Client: My target is a ClpX-type ZB domain-containing protein from Pseudonocardiaceae, possibly just one domain of it.

Target sequence: MMRCRFCDTPPAAGERRVPGPAGPICARCVETGLSLVRDGQPRTSRGGTDLERLRAGGEPCEFCDRSDRRTFLGFTRSLPRMRCAQTGAVICDDCLDRSGNLLNQALRHV

Starting minibinder, 82 residues: SSPHVFAVTATVDIMIDIIKKGYKLSPKKPKNMIDNIVNKAKRVAKDPKDRKDLIKQLKEIKKKVKSKLIKKLIDRLLKVVQ

The predicted pose of the binder on its target:
């Protein structure tokens, strides 16, 4: 089954994970990533992987292929990202937000 | 909805978001994404409960989407699961 690209764990029965081109991200890693990209503090995932914030430069987000965000004035700025040291997985703050929204929609399904 | 149905509908929602935001992707990634989601939808549709749920959700998404490209994808998905 599809392992989380960030914690490297298989899904539990019934667990929803947000798909990506190289593999999915689980809800716990989305939650971890949202705080990590803000505070920059390294985390250890429940699967024992090392999660860190990428600064300027580094690999692009594997979910959207960006490393920069275009501002409304046309300038570019570095896109805050979370990287897993063991898998090389990378996800940016925009894709973390989108992933959280998708998971929340699934929980509030009518 | 099951996690299997979610994986298909979430992929469609992601593709809608990419088109809406105008992201540049390599030409090869959209084709691979389409082939993968079609195959996943076929596998998901093998379970009658998941098939019914997937059809319902795809029709709901189609009502809300503006992109002709995404409508065409949804129609293809509906064809392979019905």
């Amino acid at each position: 089954m599809m392992r989380c690209r960030f914690c490297d764990t298989p899904p539990a029965a019934g667990e929803r994970r947000v798909p990506g081109p190289a593999g999915p991200i689980c809800a716990r890693c989305v939650e971890t990533g949202l705080s990590l990209v803000r505070d920059g503090q390294p985390r250890t995932s429940r699967g024992g992987t090392d999660l860190e914030r990428l600064r300027a430069g580094g690999e692009p987000c594997e979910f959207c292929d960006r490393s920069d965000r275009r501002t409304f004035l046309g300038f570019t700025r570095s896109l805050p990202r979370m990287r897993c040291a063991q898998t090389g997985a990378v996800i940016c703050d925009d894709c973390l937000d989108r992933s959280g929204n998708l998971l929340n929609q699934a929980l509030r399904h009518v | 909805s099951s996690p299997h149905v979610f994986a298909v509908t979430a992929t469609v929602d992601i593709m809608i978001d990419i088109i809406k935001k105008g992201y540049k992707l390599s030409p090869k990634k959209p084709k691979n994404m389409i082939d993968n989601i079609v195959n996943k939808a076929k596998r998901v549709a093998k379970d009658p409960k998941d098939r019914k749920d997937l059809i319902k959700q795809l029709k709901e998404i189609k009502k809300k989407v503006k992109s002709k490209l995404i409508k065409k994808l949804i129609d293809r998905l509906l064809k392979v699961v019905q």

Where does the binder sit?

Consultant: All structures and binding effects here are predicted, not measured. The binder's first helix lies against a target loop around Arg16 to Pro19 and a target helix bearing Arg98, Leu102, Leu103 and Ala106. Its second helix reaches target Asp65, in another loop.

Client: Binder Asp17, in the first helix, forms a salt bridge with target Arg98. What's the predicted outcome of Asp17Tyr?

Consultant: A large reduction in predicted binding, so the start remains the incumbent, our best design so far. The variant has no reliable placement, probably because neutral, bulky tyrosine cannot replace the charge pairing.

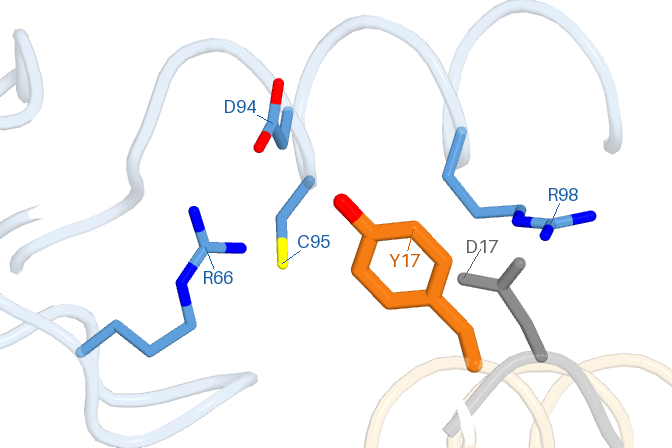
Asp17Tyr, with the old side chain gray, the new one orange, and target Arg66, Asp94, Cys95 and Arg98 blue. These views use one predicted model apiece and draw its polar contacts as dashes; a bond that most other predictions lack is treated as absent in the text.

Client: Binder Pro3 rests on target Gly14, Glu15 and Arg16; Phe6 on target Arg16, Val18, Leu102, Leu103 and Ala106; and Asp13 on target Leu102. Binder Leu25 has no stable partner. Would Pro3Ile, Phe6Gln, Asp13Ala and Leu25Val together strengthen the modelled grip?

Consultant: No, the predicted grip is far weaker, with no dependable bound arrangement. Losing the ring between the target's loop and helix is a plausible cause, but no substitution is isolated.

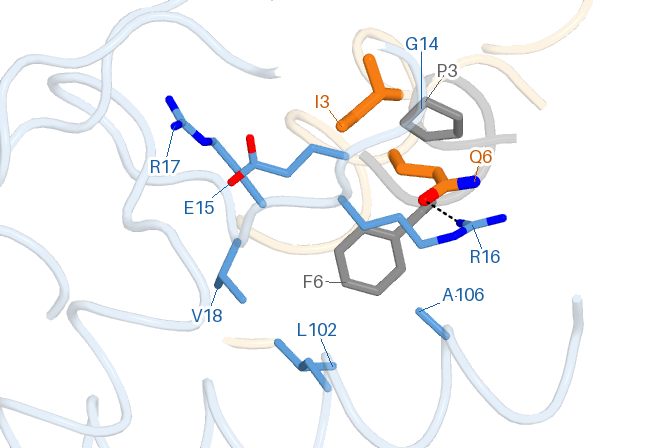
Phe6Gln and Pro3Ile beside target Gly14 to Val18, Leu102 and Ala106.

Client: Is Leu25Ile alone, at that unengaged binder loop position, expected to bind less well than the incumbent?

Consultant: No, comparable binding is expected, and the incumbent stays. Isoleucine reaches target Asp65, but a hydrocarbon against a charged residue probably offers little.

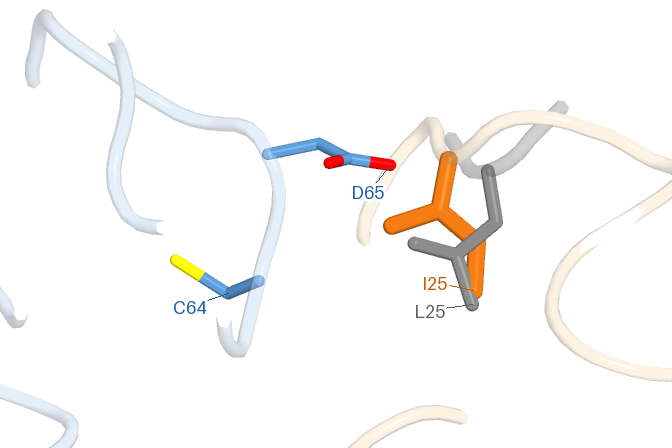
Leu25Ile with target Cys64 and Asp65.

Client: Binder Thr11, in the first helix, grazes target Pro19. What comes of Thr11Ile?

Consultant: A large predicted loss. The binder cannot be placed with confidence, perhaps because this spot has too little room for isoleucine.

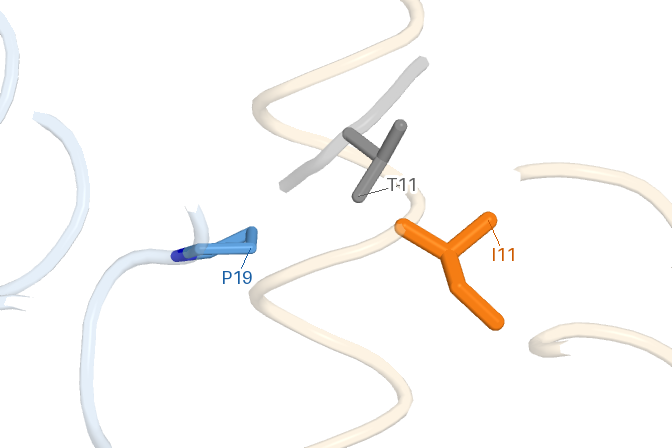
Thr11Ile near target Pro19, overlaid on the earlier design's pose.

Client: Further along that helix, Ile18 only brushes target Arg98. Would Ile18Asn tighten the modelled hold?

Consultant: Yes, predicted binding strengthens greatly, and this variant becomes the incumbent. Asparagine hydrogen-bonds to target Arg98, while binder Pro27 gains contact with target Asp65. The amide likely gives the arginine a polar partner that isoleucine cannot.

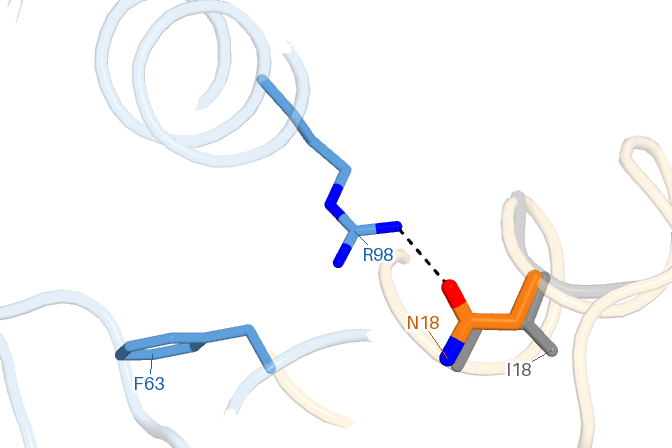
Ile18Asn with target Phe63 and Arg98.

Client: Binder Ala7 skims target Pro19, and binder Asp13 meets target Leu102. In the binder's second helix, Pro27 lies against target Pro21, Cys64 and Asp65, while Lys40 has no lasting contact. Is a variant with Ala7Tyr, Asp13Phe, Pro27His and Lys40Leu predicted to bind less well?

Consultant: No, better binding is expected, and all four carry forward. Binder Tyr7 covers target Met1, Pro19 and Pro24, Phe13 sits on target Leu102, and Thr11 settles onto target Pro19. Binder His27 and Leu40 make no steady contact. The rings at 7 and 13 plausibly suit these nonpolar surfaces, though this variant cannot apportion credit.

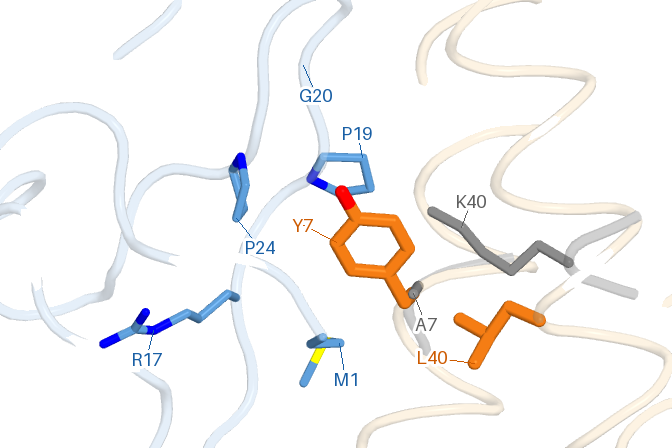
Ala7Tyr and Lys40Leu, with target Met1, Pro19 and Pro24 among the residues drawn.

Client: With binder Tyr7 now on target Met1, Pro19 and Pro24, what's the outcome of Tyr7Leu?

Consultant: A steep reduction in predicted binding, leaving no trustworthy pose. Being hydrophobic seems insufficient here: a flat ring can lie against prolines in a way that branched leucine cannot.

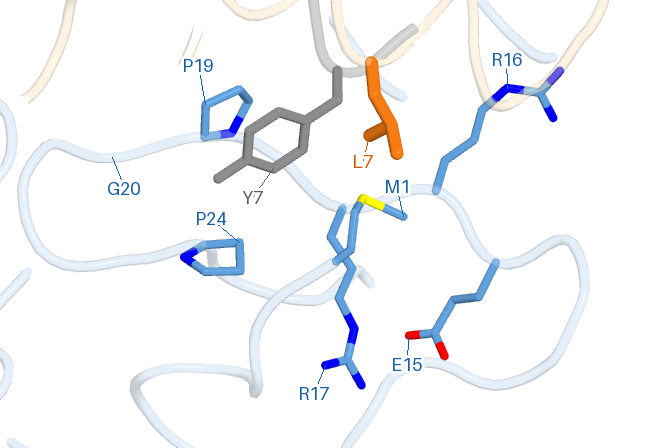
Tyr7Leu overlaid on the earlier pose, near target Met1, Pro19 and Pro24.

Client: Binder Pro3 and Tyr7 hold the contacts described. In the second helix, Lys28 grazes target Pro21, and Met33 lies along target Pro19, Gly20 and Pro21. Would Pro3Ser, Tyr7Phe, Lys28Trp and Met33Tyr strengthen predicted binding?

Consultant: No, predicted binding stays roughly level, and none is kept. Binder Phe7 retains the tyrosine's partners, suggesting the hydroxyl is dispensable. Binder Trp28 covers target Pro19 to Pro21 and hydrogen-bonds to the target's Phe63 backbone, but Ser3 loses target Glu15 and Tyr33 keeps only target Pro21. Gains and losses may cancel.

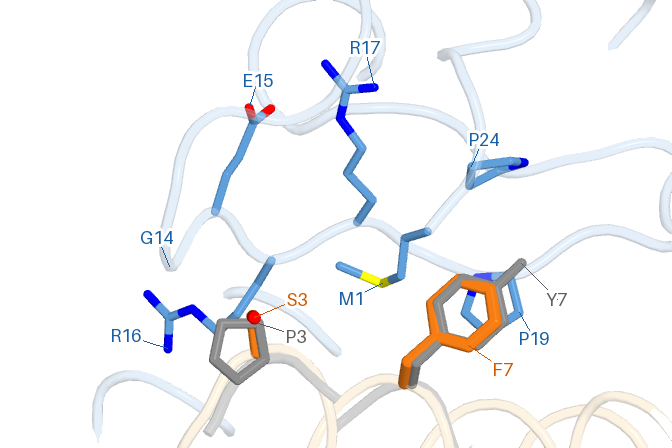
Tyr7Phe and Pro3Ser with target Met1, Gly14 to Arg17, Pro19 and Pro24.

Client: Is weaker binding predicted for Pro3His alone, replacing the proline on target Gly14, Glu15 and Arg16?

Consultant: Yes, far weaker binding is predicted, and no convincing complex emerges. Since serine passes in a combination, the start of this helix may need a small residue.

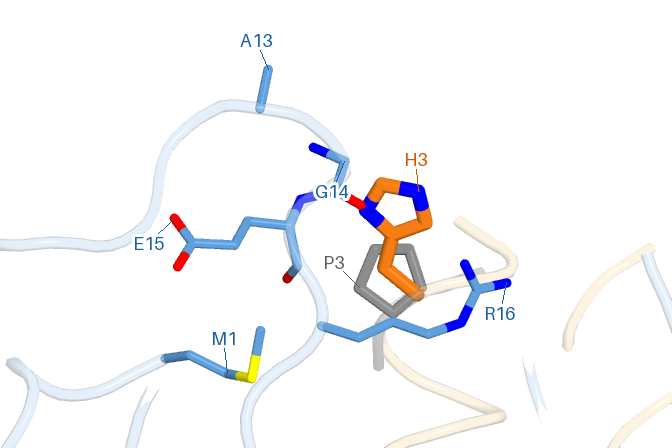
Pro3His superimposed on the earlier pose, beside target Met1 and Ala13 to Arg16.

Client: What does Tyr7Ala do, removing the ring from target Met1, Pro19 and Pro24?

Consultant: It reduces predicted binding. Alanine hardly reaches target Pro19, and the binder shifts: its Pro3, Thr11 and Met33 lose target Glu15, Pro19 and Pro21, respectively. The ring apparently helps seat its neighbours.

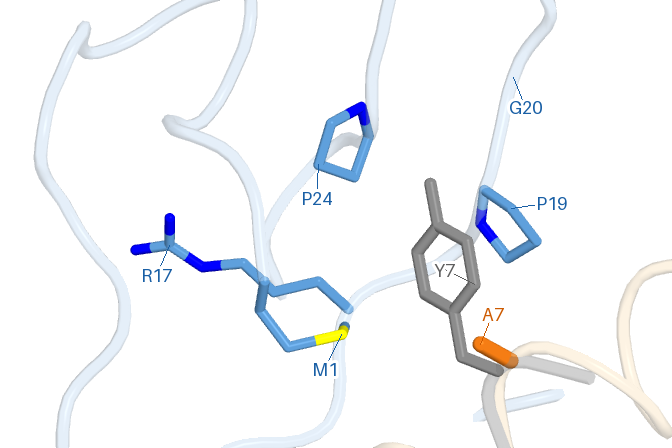
Tyr7Ala with target Met1, Arg17, Pro19, Gly20 and Pro24.

Client: Binder Pro3 meets target Gly14 to Arg16, and Thr11 meets target Pro19. Binder Ile16 has no regular partner, while loop residue Tyr23 rests on target Cys64 and Arg66, hydrogen-bonding to the latter. Would Pro3Glu, Thr11Ala, Ile16Gly and Tyr23Phe improve the predicted grip?

Consultant: No, the modelled grip weakens sharply, with no reliable placement. Several contact residues change and glycine may destabilize the first helix, so the cause cannot be singled out.

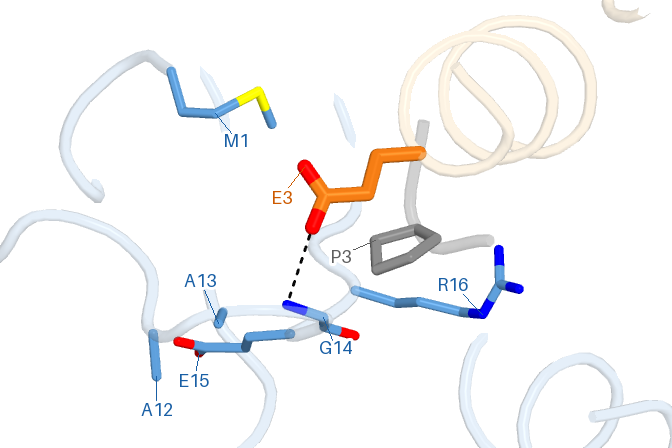
Pro3Glu beside target Met1 and Ala12 to Arg16.

Client: Val81, in the binder's fourth helix, makes no sustained target contact. Is the Val81Leu variant expected to bind less well?

Consultant: No, better binding is expected, making this the incumbent. The leucine has no steady target contact either, and binder Pro3 loses its packing against target Arg16. The contacts do not explain the gain.

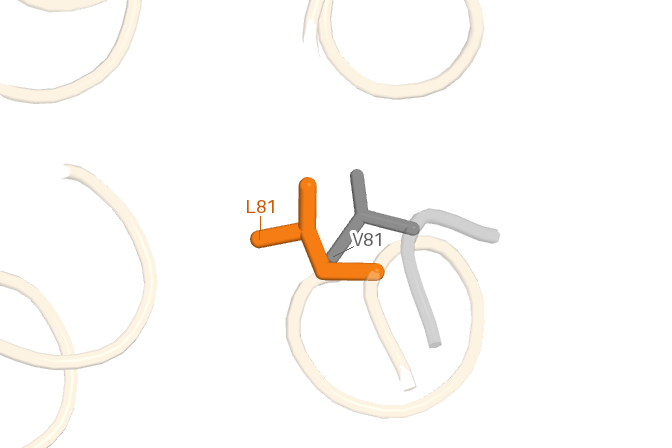
Val81Leu, with no target residue near enough to draw.

Client: Binder Ala10 sits on target Pro19, Phe13 on target Leu102, and Asn18 bonds to target Arg98. Binder Asn36, in the second helix, brushes target Met2. What's the outcome of Ala10Leu, Phe13Val, Asn18Ala and Asn36Tyr?

Consultant: A large predicted reduction, without a credible bound pose. Crowding at target Pro19 or losing the hydrogen bond could contribute, but their effects cannot be separated.

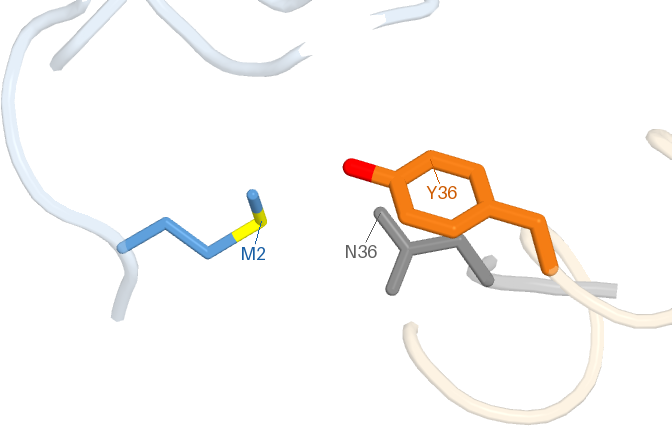
Asn36Tyr near target Met2, laid onto the earlier pose.

Client: Binder Ser1 makes a backbone hydrogen bond to target Arg16, and Phe6 spans the target's loop and helix. Binder Asp17 pairs with target Arg98, and Leu25 now lies on target Cys64 and Asp65. Would Ser1Lys, Phe6Trp, Asp17Glu and Leu25Pro strengthen the modelled hold?

Consultant: No, it is predicted to weaken greatly. Binder Glu17 keeps the salt bridge, but Lys1 loses the hydrogen bond, Trp6 loses target Val18, Pro25 scarcely meets target Asp65, and Pro3 leaves target Glu15. Several small misfits may add up.

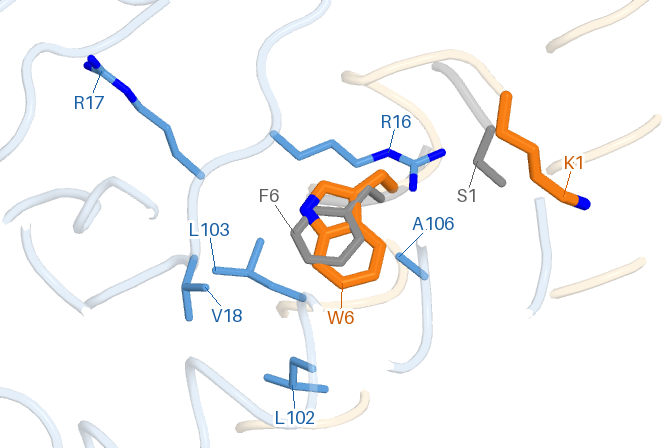
Phe6Trp and Ser1Lys with target Arg16 to Val18, Leu102, Leu103 and Ala106.

Client: In this incumbent, Tyr7 rests on target Met1 and Pro19. Is weaker binding predicted for Tyr7Ala here?

Consultant: Yes, and this time the predicted loss is large. Alanine again only skims target Pro19, while binder Thr11 loses that proline and binder Lys29 loses target Pro21. This reinforces the idea that the ring supports the surrounding interface.

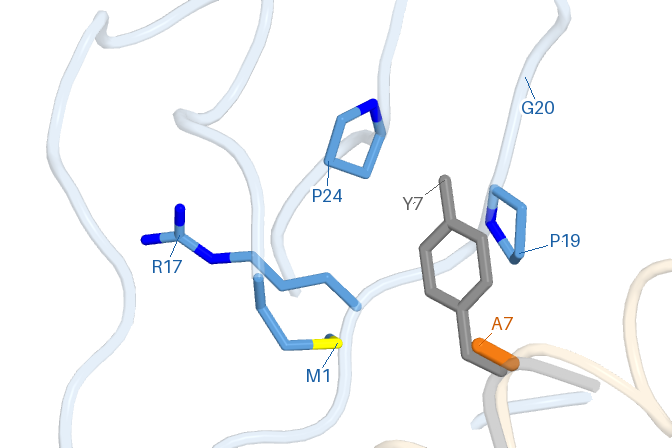
Tyr7Ala beside target Met1, Arg17, Pro19, Gly20 and Pro24.

Client: Binder loop residue Ser26 makes a backbone hydrogen bond to target Asp65. What follows from Ser26Asn?

Consultant: No meaningful shift in predicted binding, so serine stays. The bond persists, presumably because it does not depend on this side chain, although binder His4 loses contact with target Met1.

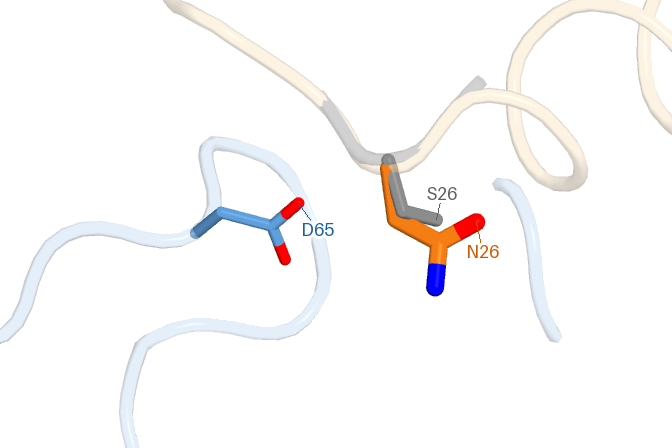
Ser26Asn with target Asp65.

Client: Binder Tyr23 lies against target Cys64 and Arg66 and hydrogen-bonds to that arginine. Would Tyr23Phe by itself strengthen the modelled grip?

Consultant: No, it weakens the predicted grip. Phenylalanine preserves the packing but loses the hydrogen bond, which suggests that this hydroxyl is a useful partner for the arginine.

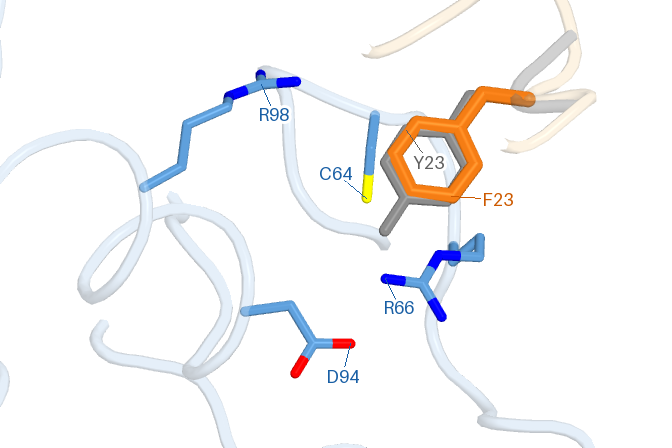
Tyr23Phe with target Cys64, Arg66, Asp94 and Arg98.

Client: Binder Thr11 sits against target Pro19. Is the Thr11Ser variant expected to bind less well than the incumbent?

Consultant: Yes, weaker binding is predicted. Serine hardly reaches the proline. Binder Pro3 gains target Met1 and Arg16, and Tyr7 gains target Arg17, but binder His4 loses target Met1, and binder Lys29 and Met33 lose target Pro21. With isoleucine also disfavored, threonine's size and hydroxyl seem well matched to this spot.

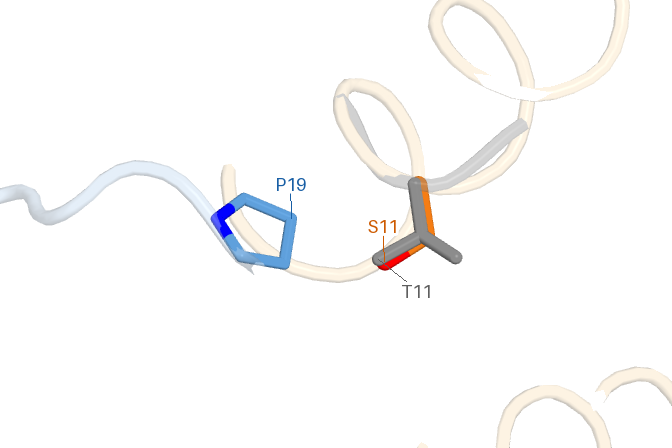
Thr11Ser with target Pro19.

Client: Binder Asn18 hydrogen-bonds to target Arg98. What's the binding outcome of Asn18Met?

Consultant: A large computed reduction. Methionine loses that bond and merely brushes target Pro21 and Phe63. Binder His4, Thr11 and Tyr23 also lose target Met1, Pro19 and Cys64, respectively. As with the original isoleucine, a nonpolar side chain seems a poor partner for the arginine.

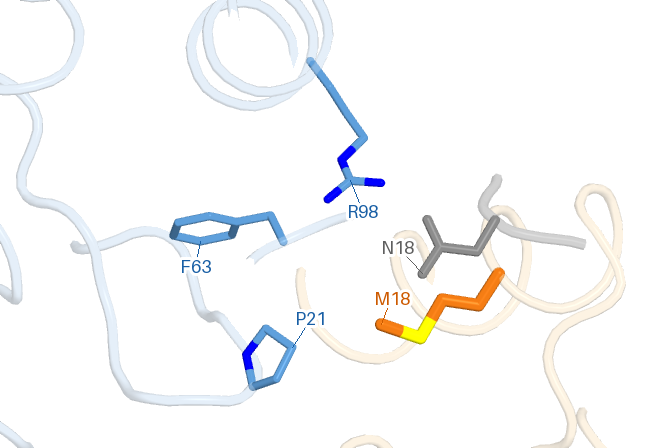
Asn18Met with target Pro21, Phe63 and Arg98.

Client: Which design comes out best overall?

Consultant: The incumbent carrying Ala7Tyr, Asp13Phe, Ile18Asn, Pro27His, Lys40Leu and Val81Leu. It is predicted to bind far better than the start, with a confidently modelled interface.

Its sequence: SSPHVFYVTATVFIMIDNIKKGYKLSHKKPKNMIDNIVNLAKRVAKDPKDRKDLIKQLKEIKKKVKSKLIKKLIDRLLKVLQ

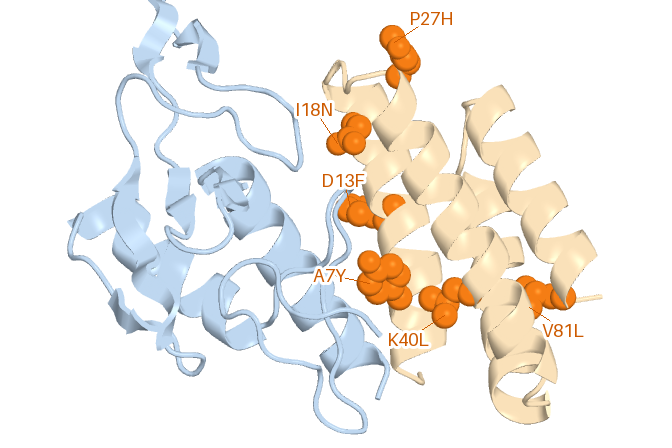
The whole final complex, with the target pale blue, the binder pale orange, and side chains that differ from the start as orange spheres.

Client: So what does this target want from a binder?

Consultant: The predictions favor polar partners for its arginines: binder Asp17 and Asn18 for target Arg98, and binder Tyr23, with its hydroxyl, for target Arg66. Target Asp65 takes a salt bridge from binder Lys29 and a backbone hydrogen bond from binder position 26, where serine and asparagine both serve.

On the nonpolar surfaces, they favor an aromatic ring at binder position 7, over target Met1 and Pro19, with threonine at 11 and a compact residue such as proline at 3. Binder Phe6 bridges target Val18 and the target helix, Ala10 meets target Pro19, and binder Phe13 and Ile14 cover target Leu102, although no variant isolates these. Leucine at binder position 81 is also favored, for unclear reasons.

The predictions argue against bulky residues at binder position 3, leucine or alanine at 7, enlarging or trimming Thr11, trading the acid at 17 for tyrosine, nonpolar side chains at 18, and removing the hydroxyl at 23.